Q: The target is phosphate propanoyltransferase from the Parcubacteria group, with this sequence: MKVICEVSNKHCHLTEETSKKSGLNLTKLKDISQPGQWVSKEYYSDGTEDFRVIMPCRSEDQFELSLTDWIKRFGRDTEPKWKRNKEAGYVVTLRHLHISDKQAKEFGLKDGDFVSIRKEGIRAGQLDKVLVRISPNFDFRVHLDTDEANALYIKNGEEVDLIVT

The starting minibinder is: DIDPGSEEALRALEKAFADLPFFKIHAALIDFDRQGKKVRPDALRVLRENRDRLGPKSRELFDRVAARQ

A model of the two together, with the target as the first chain:
Amino acid sequence: MKVICEVSNKHCHLTEETSKKSGLNLTKLKDISQPGQWVSKEYYSDGTEDFRVIMPCRSEDQFELSLTDWIKRFGRDTEPKWKRNKEAGYVVTLRHLHISDKQAKEFGLKDGDFVSIRKEGIRAGQLDKVLVRISPNFDFRVHLDTDEANALYIKNGEEVDLIVT
Amino acid sequence: DIDPGSEEALRALEKAFADLPFFKIHAALIDFDRQGKKVRPDALRVLRENRDRLGPKSRELFDRVAARQ
């Protein structure tokens, strides 16, 4: 079956304290798939690079990096802090499937299951360990970082094959 | 705001460089620059010794803060 891929650029979630100290007046660029959440037009700088801000504020600051960005900042020998939830600080996002509870039931999927995606073409390949995340209002989307998307030559909004085993 | 002359500021910087939460260092430098107060010498030394680990904007802030000491 087909699923749309969304390619995530690096972004951050800020506490109210960090947001206020920044002096930024954050305004909405667009709503995102999680209910009540939106991405800012403005960028927050951590002193090294710029991040789009996902609102509303959280209890901890989190900065999501691609693996390439992690390696540039911390070196190849520093094990990444892999994001599984709302971990604080700098993290590398795990590729994941957003799916509604209704569709998950139809496909026999449980929250925390793993699926695979396959892309055909010049950089054809398969990515395993796509983490299933279920919520009532999730759109059916696979979320990749830029490294994962580039590896398989997947453009934002392209369809890939979802493999449920 | 953490006082740049305080032992609390020193400990926060030491922890931040140890734990790699560089965004906290940048936030602290913004505060130090805004306050304009003297930074205690050992905190300034920690920042100076780690200057090459700072991002470009953090480095700019540090240089501005250090020039006022």
């Amino acid at each position: 079956m087909k699923v749309i891929c969304e390619v995530s650029n690096k972004h951050c979630h800020l506490t109210e304290e960090t947001s206020k100290k920044s002096g930024l007046n954050l305004t909405k660029l667009k709503d995102i798939s999680q209910p009540g959440q939106w991405v800012s037009k403005e960028y927050y700088s951590d002193g090294t690079e710029d991040f789009r801000v996902i609102m509303p504020c959280r209890s901890e600051d989190q900065f999501e990096l691609s693996l390439t960005d992690w390696i540039k900042r911390f070196g190849r020998d520093t094990e990444p802090k892999w994001k599984r939830n709302k971990e604080a600080g700098y993290v590398v996002t795990l590729r994941h499937l957003h799916i509604s509870d209704k569709q998950a039931k139809e496909f026999g999927l449980k929250d925390g299951d793993f699926v695979s995606i396959r892309k055909e073409g010049i950089r054809a390949g398969q990515l395993d360990k796509v983490l299933v995340r279920i919520s009532p209002n999730f759109d059916f989307r696979v979320h990749l970082d830029t490294d994962e998307a580039n590896a398989l030559y997947i453009k934002n909004g392209e369809e890939v094959d979802l493999i449920v085993t | 705001d953490i006082d740049p002359g305080s032992e609390e500021a020193l400990r926060a910087l030491e922890k931040a460089f140890a734990d790699l939460p560089f965004f906290k260092i940048h936030a602290a430098l913004i505060d130090f620059d805004r306050q304009g107060k003297k930074v205690r010498p050992d905190a300034l030394r920690v920042l100076r010794e780690n200057r090459d680990r700072l991002g470009p904007k953090s480095r700019e802030l540090f240089d501005r803060v250090a020039a006022r000491q």

A: Every structure and outcome here reflects a computational prediction, not a laboratory measurement.

Q: The first candidate is E7D, in binder helix 1. The starting design has no reliable pose, so E7 has no known partner. Which way does binding move?

A: In neither direction, by the prediction. Aspartate keeps the negative charge on a shorter side chain, and the pose stays uncertain. The starting design remains the reference, the best design so far, on which each candidate is built.

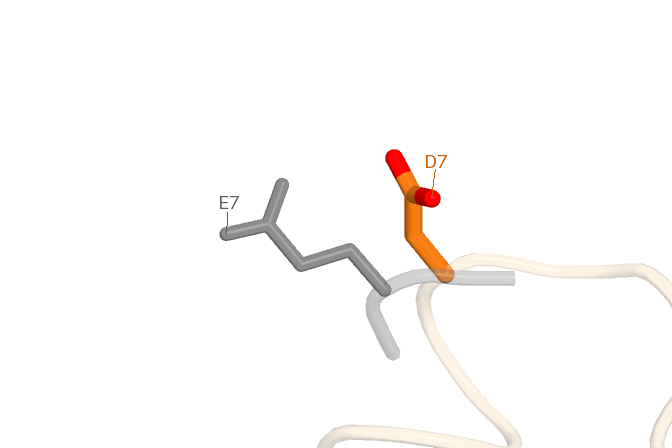
E7D, with no target residue near enough to draw; close-ups show old side chains in gray, new ones in orange and target residues in blue. Throughout, dashed lines are the polar contacts of just the one model drawn; only those that persist from model to model count as bonds in the text.

Q: F22H+F23M+K57S changes two phenylalanines in helix 2 and a lysine in helix 4, none with established contacts. Does it damage the interface?

A: Yes, predicted binding suffers. No dependable pose emerges. Losing two hydrophobic rings may matter, but the effects of the three substitutions cannot be separated.

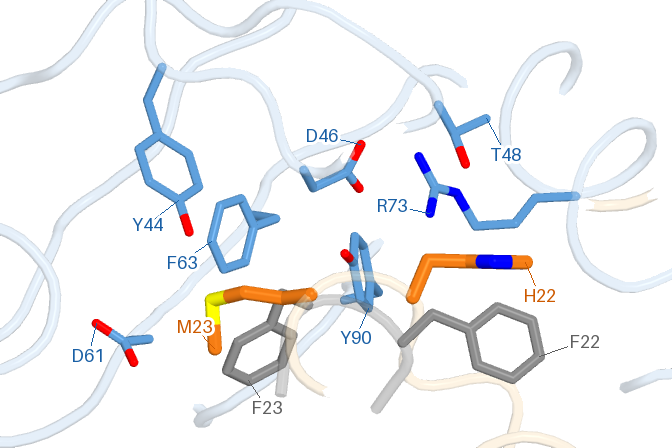
F22H+F23M, with target residues including Y44, F63, R73 and Y90.

Q: What does F23Y+H26Y, at two helix 2 positions without known partners, do to affinity?

A: Nothing meaningful; predicted affinity holds about steady, and the reference stays. Tyrosines offer both aromatic surface and hydrogen bonding, but these two do not settle the binder onto the target.

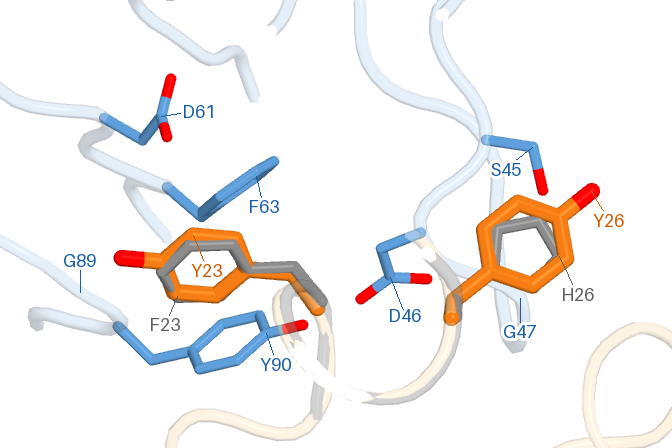
F23Y+H26Y, with target residues including S45, D46, G47, F63 and Y90.

Q: A12E+H26Y pairs that tyrosine at 26 with a new negative charge in helix 1. Neither old residue has defined contacts. In which direction does binding go?

A: Downward: modelled binding deteriorates. The pose is still unresolved, so contacts cannot explain it. Since H26Y is tolerated alongside F23Y, the glutamate is a suspect, though it is not tested alone.

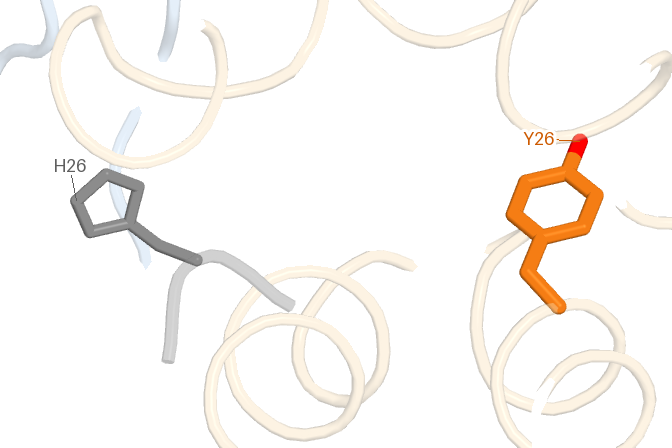
H26Y, with the old binder laid onto the new pose and no target residue within drawing range.

Q: F22V+G55N alters helix 2 and a loop glycine, again with no contacts to go on. Is the interface harmed?

A: Yes, binding is expected to suffer, and the placement remains doubtful. Valine offers less hydrophobic surface than phenylalanine, and asparagine allows fewer backbone shapes than glycine. Either could contribute.

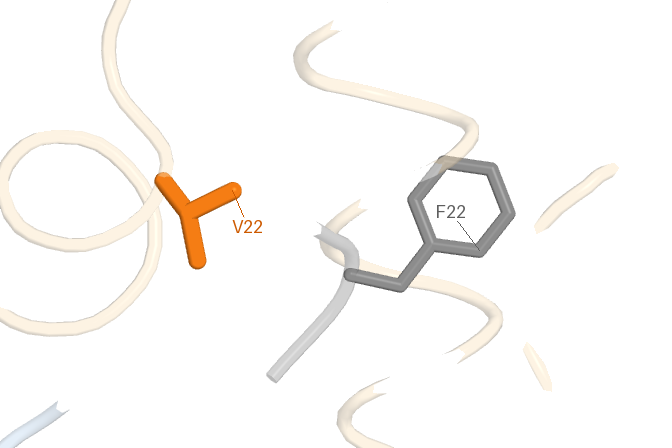
F22V, with the old binder overlaid on the new pose and no target residue close enough to show.

Q: How does F23Q+K57L+S58H affect affinity? These residues in helices 2 and 4 have no assigned partners.

A: It lowers predicted affinity, without yielding a trustworthy pose. A ring becomes a polar amide, a charge disappears and a small serine grows bulky, so there are several possible causes.

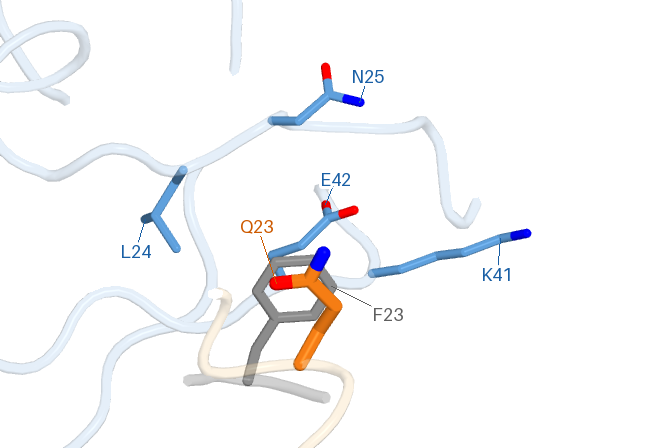
F23Q, with the old binder laid onto the new pose, beside target L24, N25, K41 and E42.

Q: F23V+K57I puts branched hydrophobic residues at two of those same positions. Which way does binding shift?

A: Downward, in the prediction. There are still no reliable contacts to read. Both side chains branch close to the backbone, which helices tend to disfavor, and the ring at 23 is again missing.

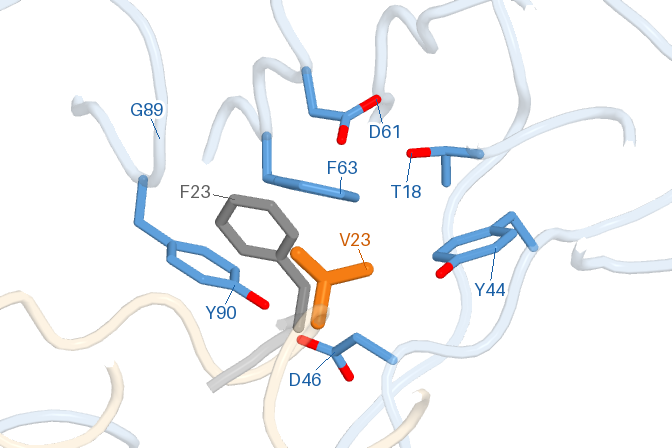
F23V, with target residues including T18, Y44, F63 and Y90.

Q: Does F23Q+K57L, at the same two sites and leaving S58 alone, damage the interface?

A: Yes, computed binding suffers, with the pose undetermined. S58H is therefore not needed for a loss. Every candidate so far that removes the ring at 23 also replaces K57, so either may be responsible.

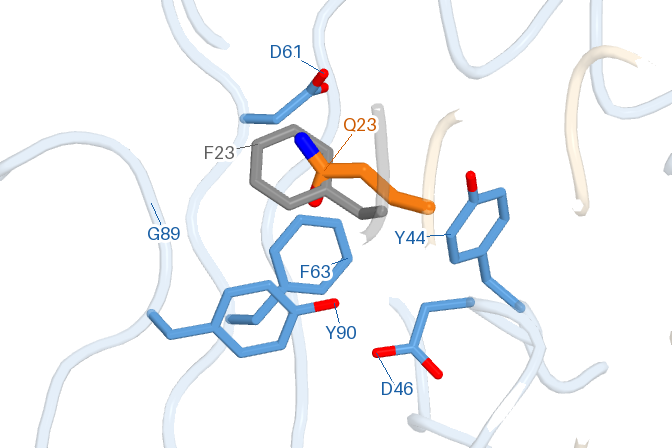
F23Q, with target Y44, D46, D61, F63, G89 and Y90.

Q: What does F23Y alone do to affinity, with F23 still lacking defined contacts?

A: Predicted affinity stays about level. The added hydroxyl seems tolerated but brings no clear pose, and the starting design is still the reference.

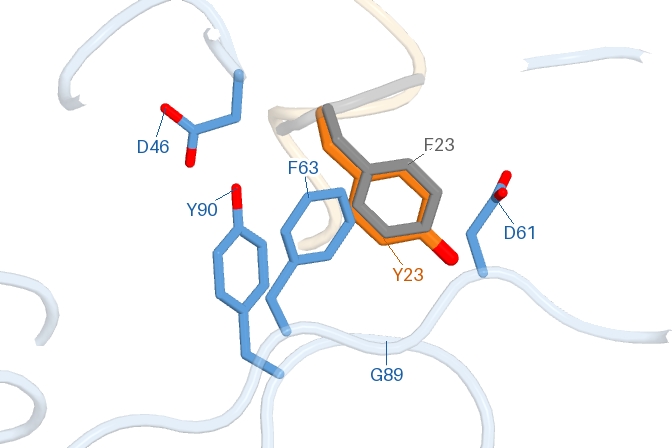
F23Y, with target D46, D61, F63, G89 and Y90.

Q: F23Y+A27L also enlarges an alanine one turn along helix 2, likewise without a known partner. In which direction does binding change?

A: Upward: predicted binding improves, and this candidate becomes the reference. A credible pose now appears. Binder Y23 rests against target D61, F63, G89 and Y90, while binder L27 meets target T18.

Because F23Y alone changes little, A27L makes the difference here, although whether it needs the tyrosine is untested at this stage. Leucine probably reaches the threonine's nonpolar surface where alanine falls short, giving the same helix face a second point of support.

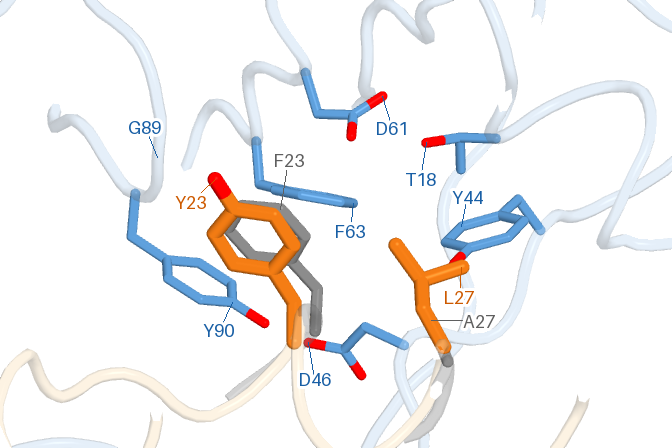
F23Y+A27L, with target residues including T18, D61, F63, G89 and Y90.

Q: D19N removes a charge from helix 1, where D19 makes no lasting contact with the target. Does that hurt the interface?

A: No, binding is predicted to hold. N19 makes no lasting contact either, which suggests that this charge matters little. The reference keeps D19.

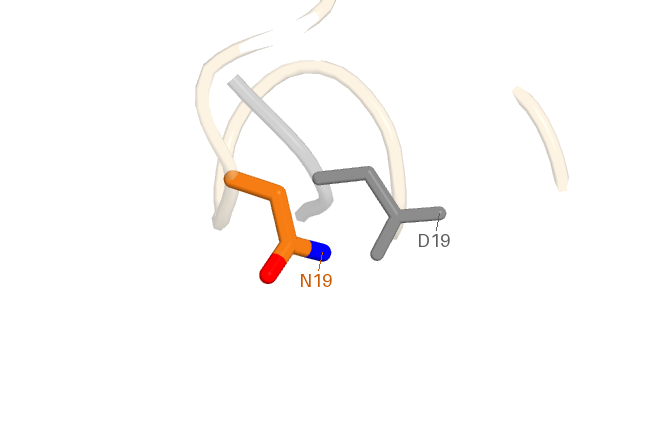
D19N, with no target residue near enough to draw.

Q: In P21E+H26Y+A43I, the loop residue P21 lies against target Y90, H26 in helix 2 touches target D46 and G47, and A43 in helix 3 has no steady partner. What happens to affinity?

A: Predicted affinity rises sharply, and all three substitutions enter the reference. Binder Y26 covers target S45 as well as D46 and G47, E21 only grazes target Y90, and I43 has no consistent contact.

Elsewhere, binder F22 now leans on target F74, Y23 gains a backbone hydrogen bond to target Y90, and D31 forms a salt bridge with target K21. The salt bridge between binder K57 and target D50 is lost.

The larger ring at 26 may fit the target loop better, and replacing proline may let the start of helix 2 reseat. No single substitution can take the credit, and H26Y brings no gain in its earlier combinations.

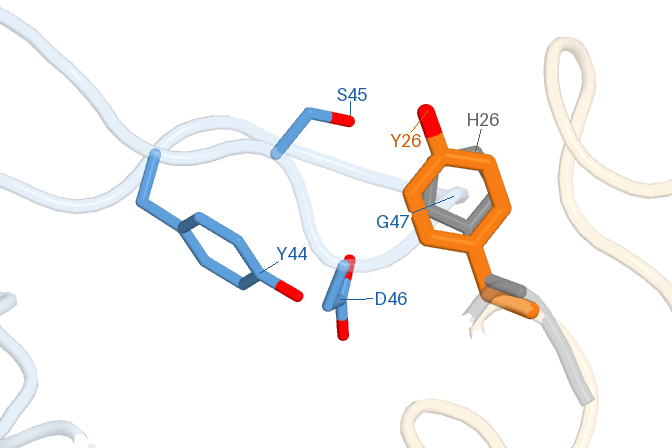
H26Y, with target Y44, S45, D46 and G47.

Q: Y23F takes the hydroxyl off the helix 2 ring that contacts target D61, F63, G89 and Y90. Which way does binding go?

A: There is no real change in the prediction. F23 keeps the same neighbors and the backbone hydrogen bond to target Y90, so the ring appears to do the work without needing the hydroxyl. The reference retains Y23.

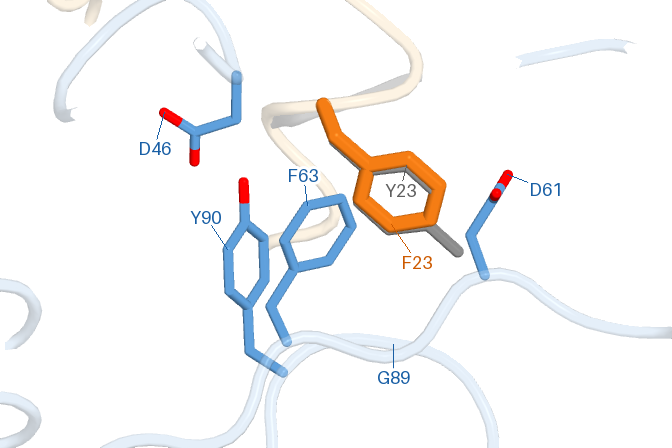
Y23F, with target D46, D61, F63, G89 and Y90.

Q: Y23L+G55S+K57N replaces that ring, the loop glycine that brushes target G47 and T48, and the helix 4 lysine. That lysine sits against target S45 and G47, with a hydrogen bond between its backbone and that of G47. Is the interface damaged?

A: Yes, predicted binding suffers severely, and the binder can no longer be placed reliably. Leucine is hydrophobic but may be a poor stand-in for a flat ring. Serine could alter the loop, and asparagine lacks lysine's long packing surface. Any of these could contribute.

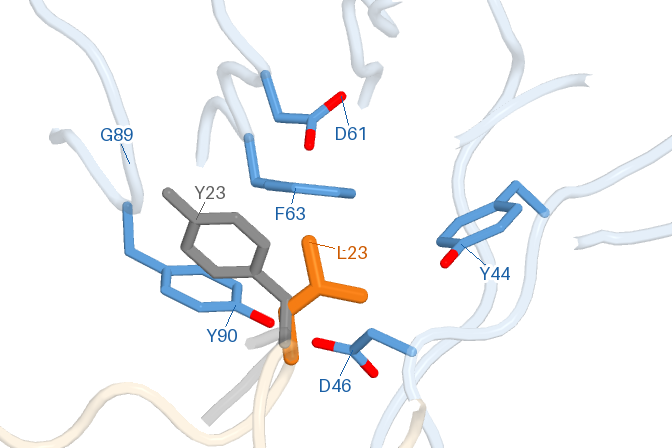
Y23L, with target Y44, D46, D61, F63, G89 and Y90.

Q: What does A28I do to affinity? A28 is in helix 2 and has no stable contact with the target.

A: It raises predicted affinity, making this the new reference. I28 has no stable target contact either, so the contacts do not explain the gain. The larger side chain might improve packing within the binder and steady the helix, but that is conjecture.

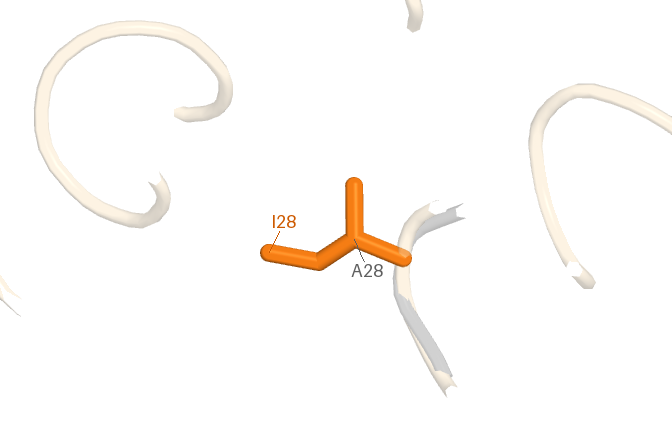
A28I, with no target residue close enough to show.

Q: Y23K+G55N replaces the ring lying on target D61, F63, G89 and Y90, along with the loop glycine that skims target G47 and T48. In which direction does binding move?

A: Steeply downward in the prediction, so the reference stays. The well-defined pose is lost. A flexible, charged lysine probably suits the aromatic target residues F63 and Y90 poorly, even with the acidic D61 nearby. G55N may share the blame, since every candidate that replaces this glycine fares worse.

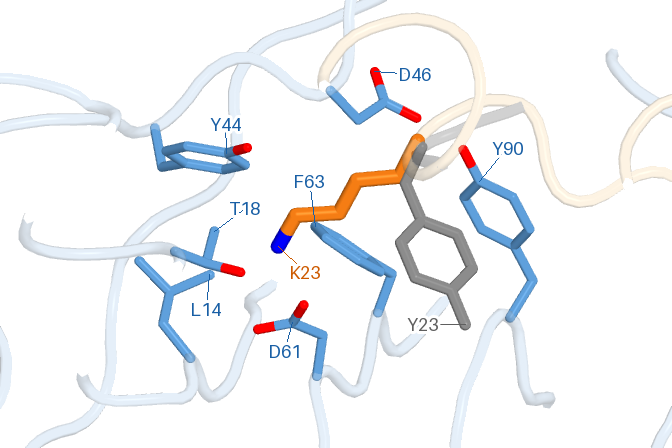
Y23K, with the variant laid onto the earlier design's pose, among target residues including Y44, D61, F63 and Y90.

Q: Which design is best overall?

A: The one carrying P21E+F23Y+H26Y+A27L+A28I+A43I. It is predicted to bind far better than the starting design, through a confidently modelled interface. Its sequence is: DIDPGSEEALRALEKAFADLEFYKIYLILIDFDRQGKKVRPDILRVLRENRDRLGPKSRELFDRVAARQ

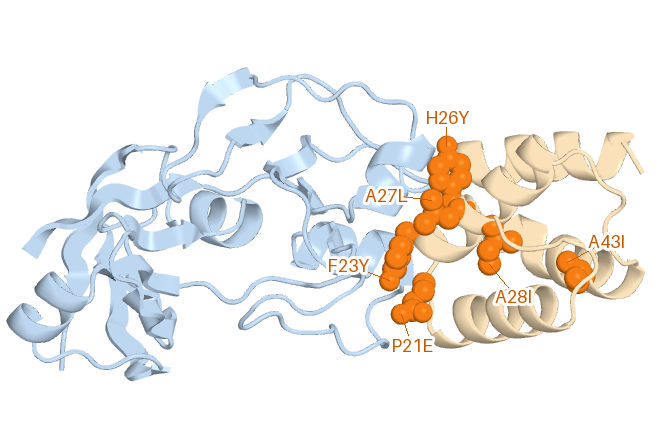
The whole final complex, with the target in pale blue, the binder in pale orange and side chains that differ from the start as orange spheres.

Q: What does this target want from a binder?

A: The predictions favor an aromatic and hydrophobic face on binder helix 2. Position 23 suits a ring, either tyrosine or phenylalanine, against target D61, F63, G89 and Y90. Position 27 does better with leucine than alanine, reaching target T18 and K21. Tyrosine at 26 lies along target S45 to G47, hydrophobic L20 and F22 meet target F74, and acidic D31 pairs with target K21.

Binder helix 4 supplies a second patch. P56 rests on target T48, while K57 and S58 both form backbone hydrogen bonds with the backbone of target G47, so local shape probably matters there. Isoleucine is also favored over alanine at binder position 28, despite having no steady target contact.

The predictions argue against nonaromatic residues at binder position 23 and against replacing F22, G55 or K57. Those cautions all come from combined substitutions, so the individual cost of each remains uncertain.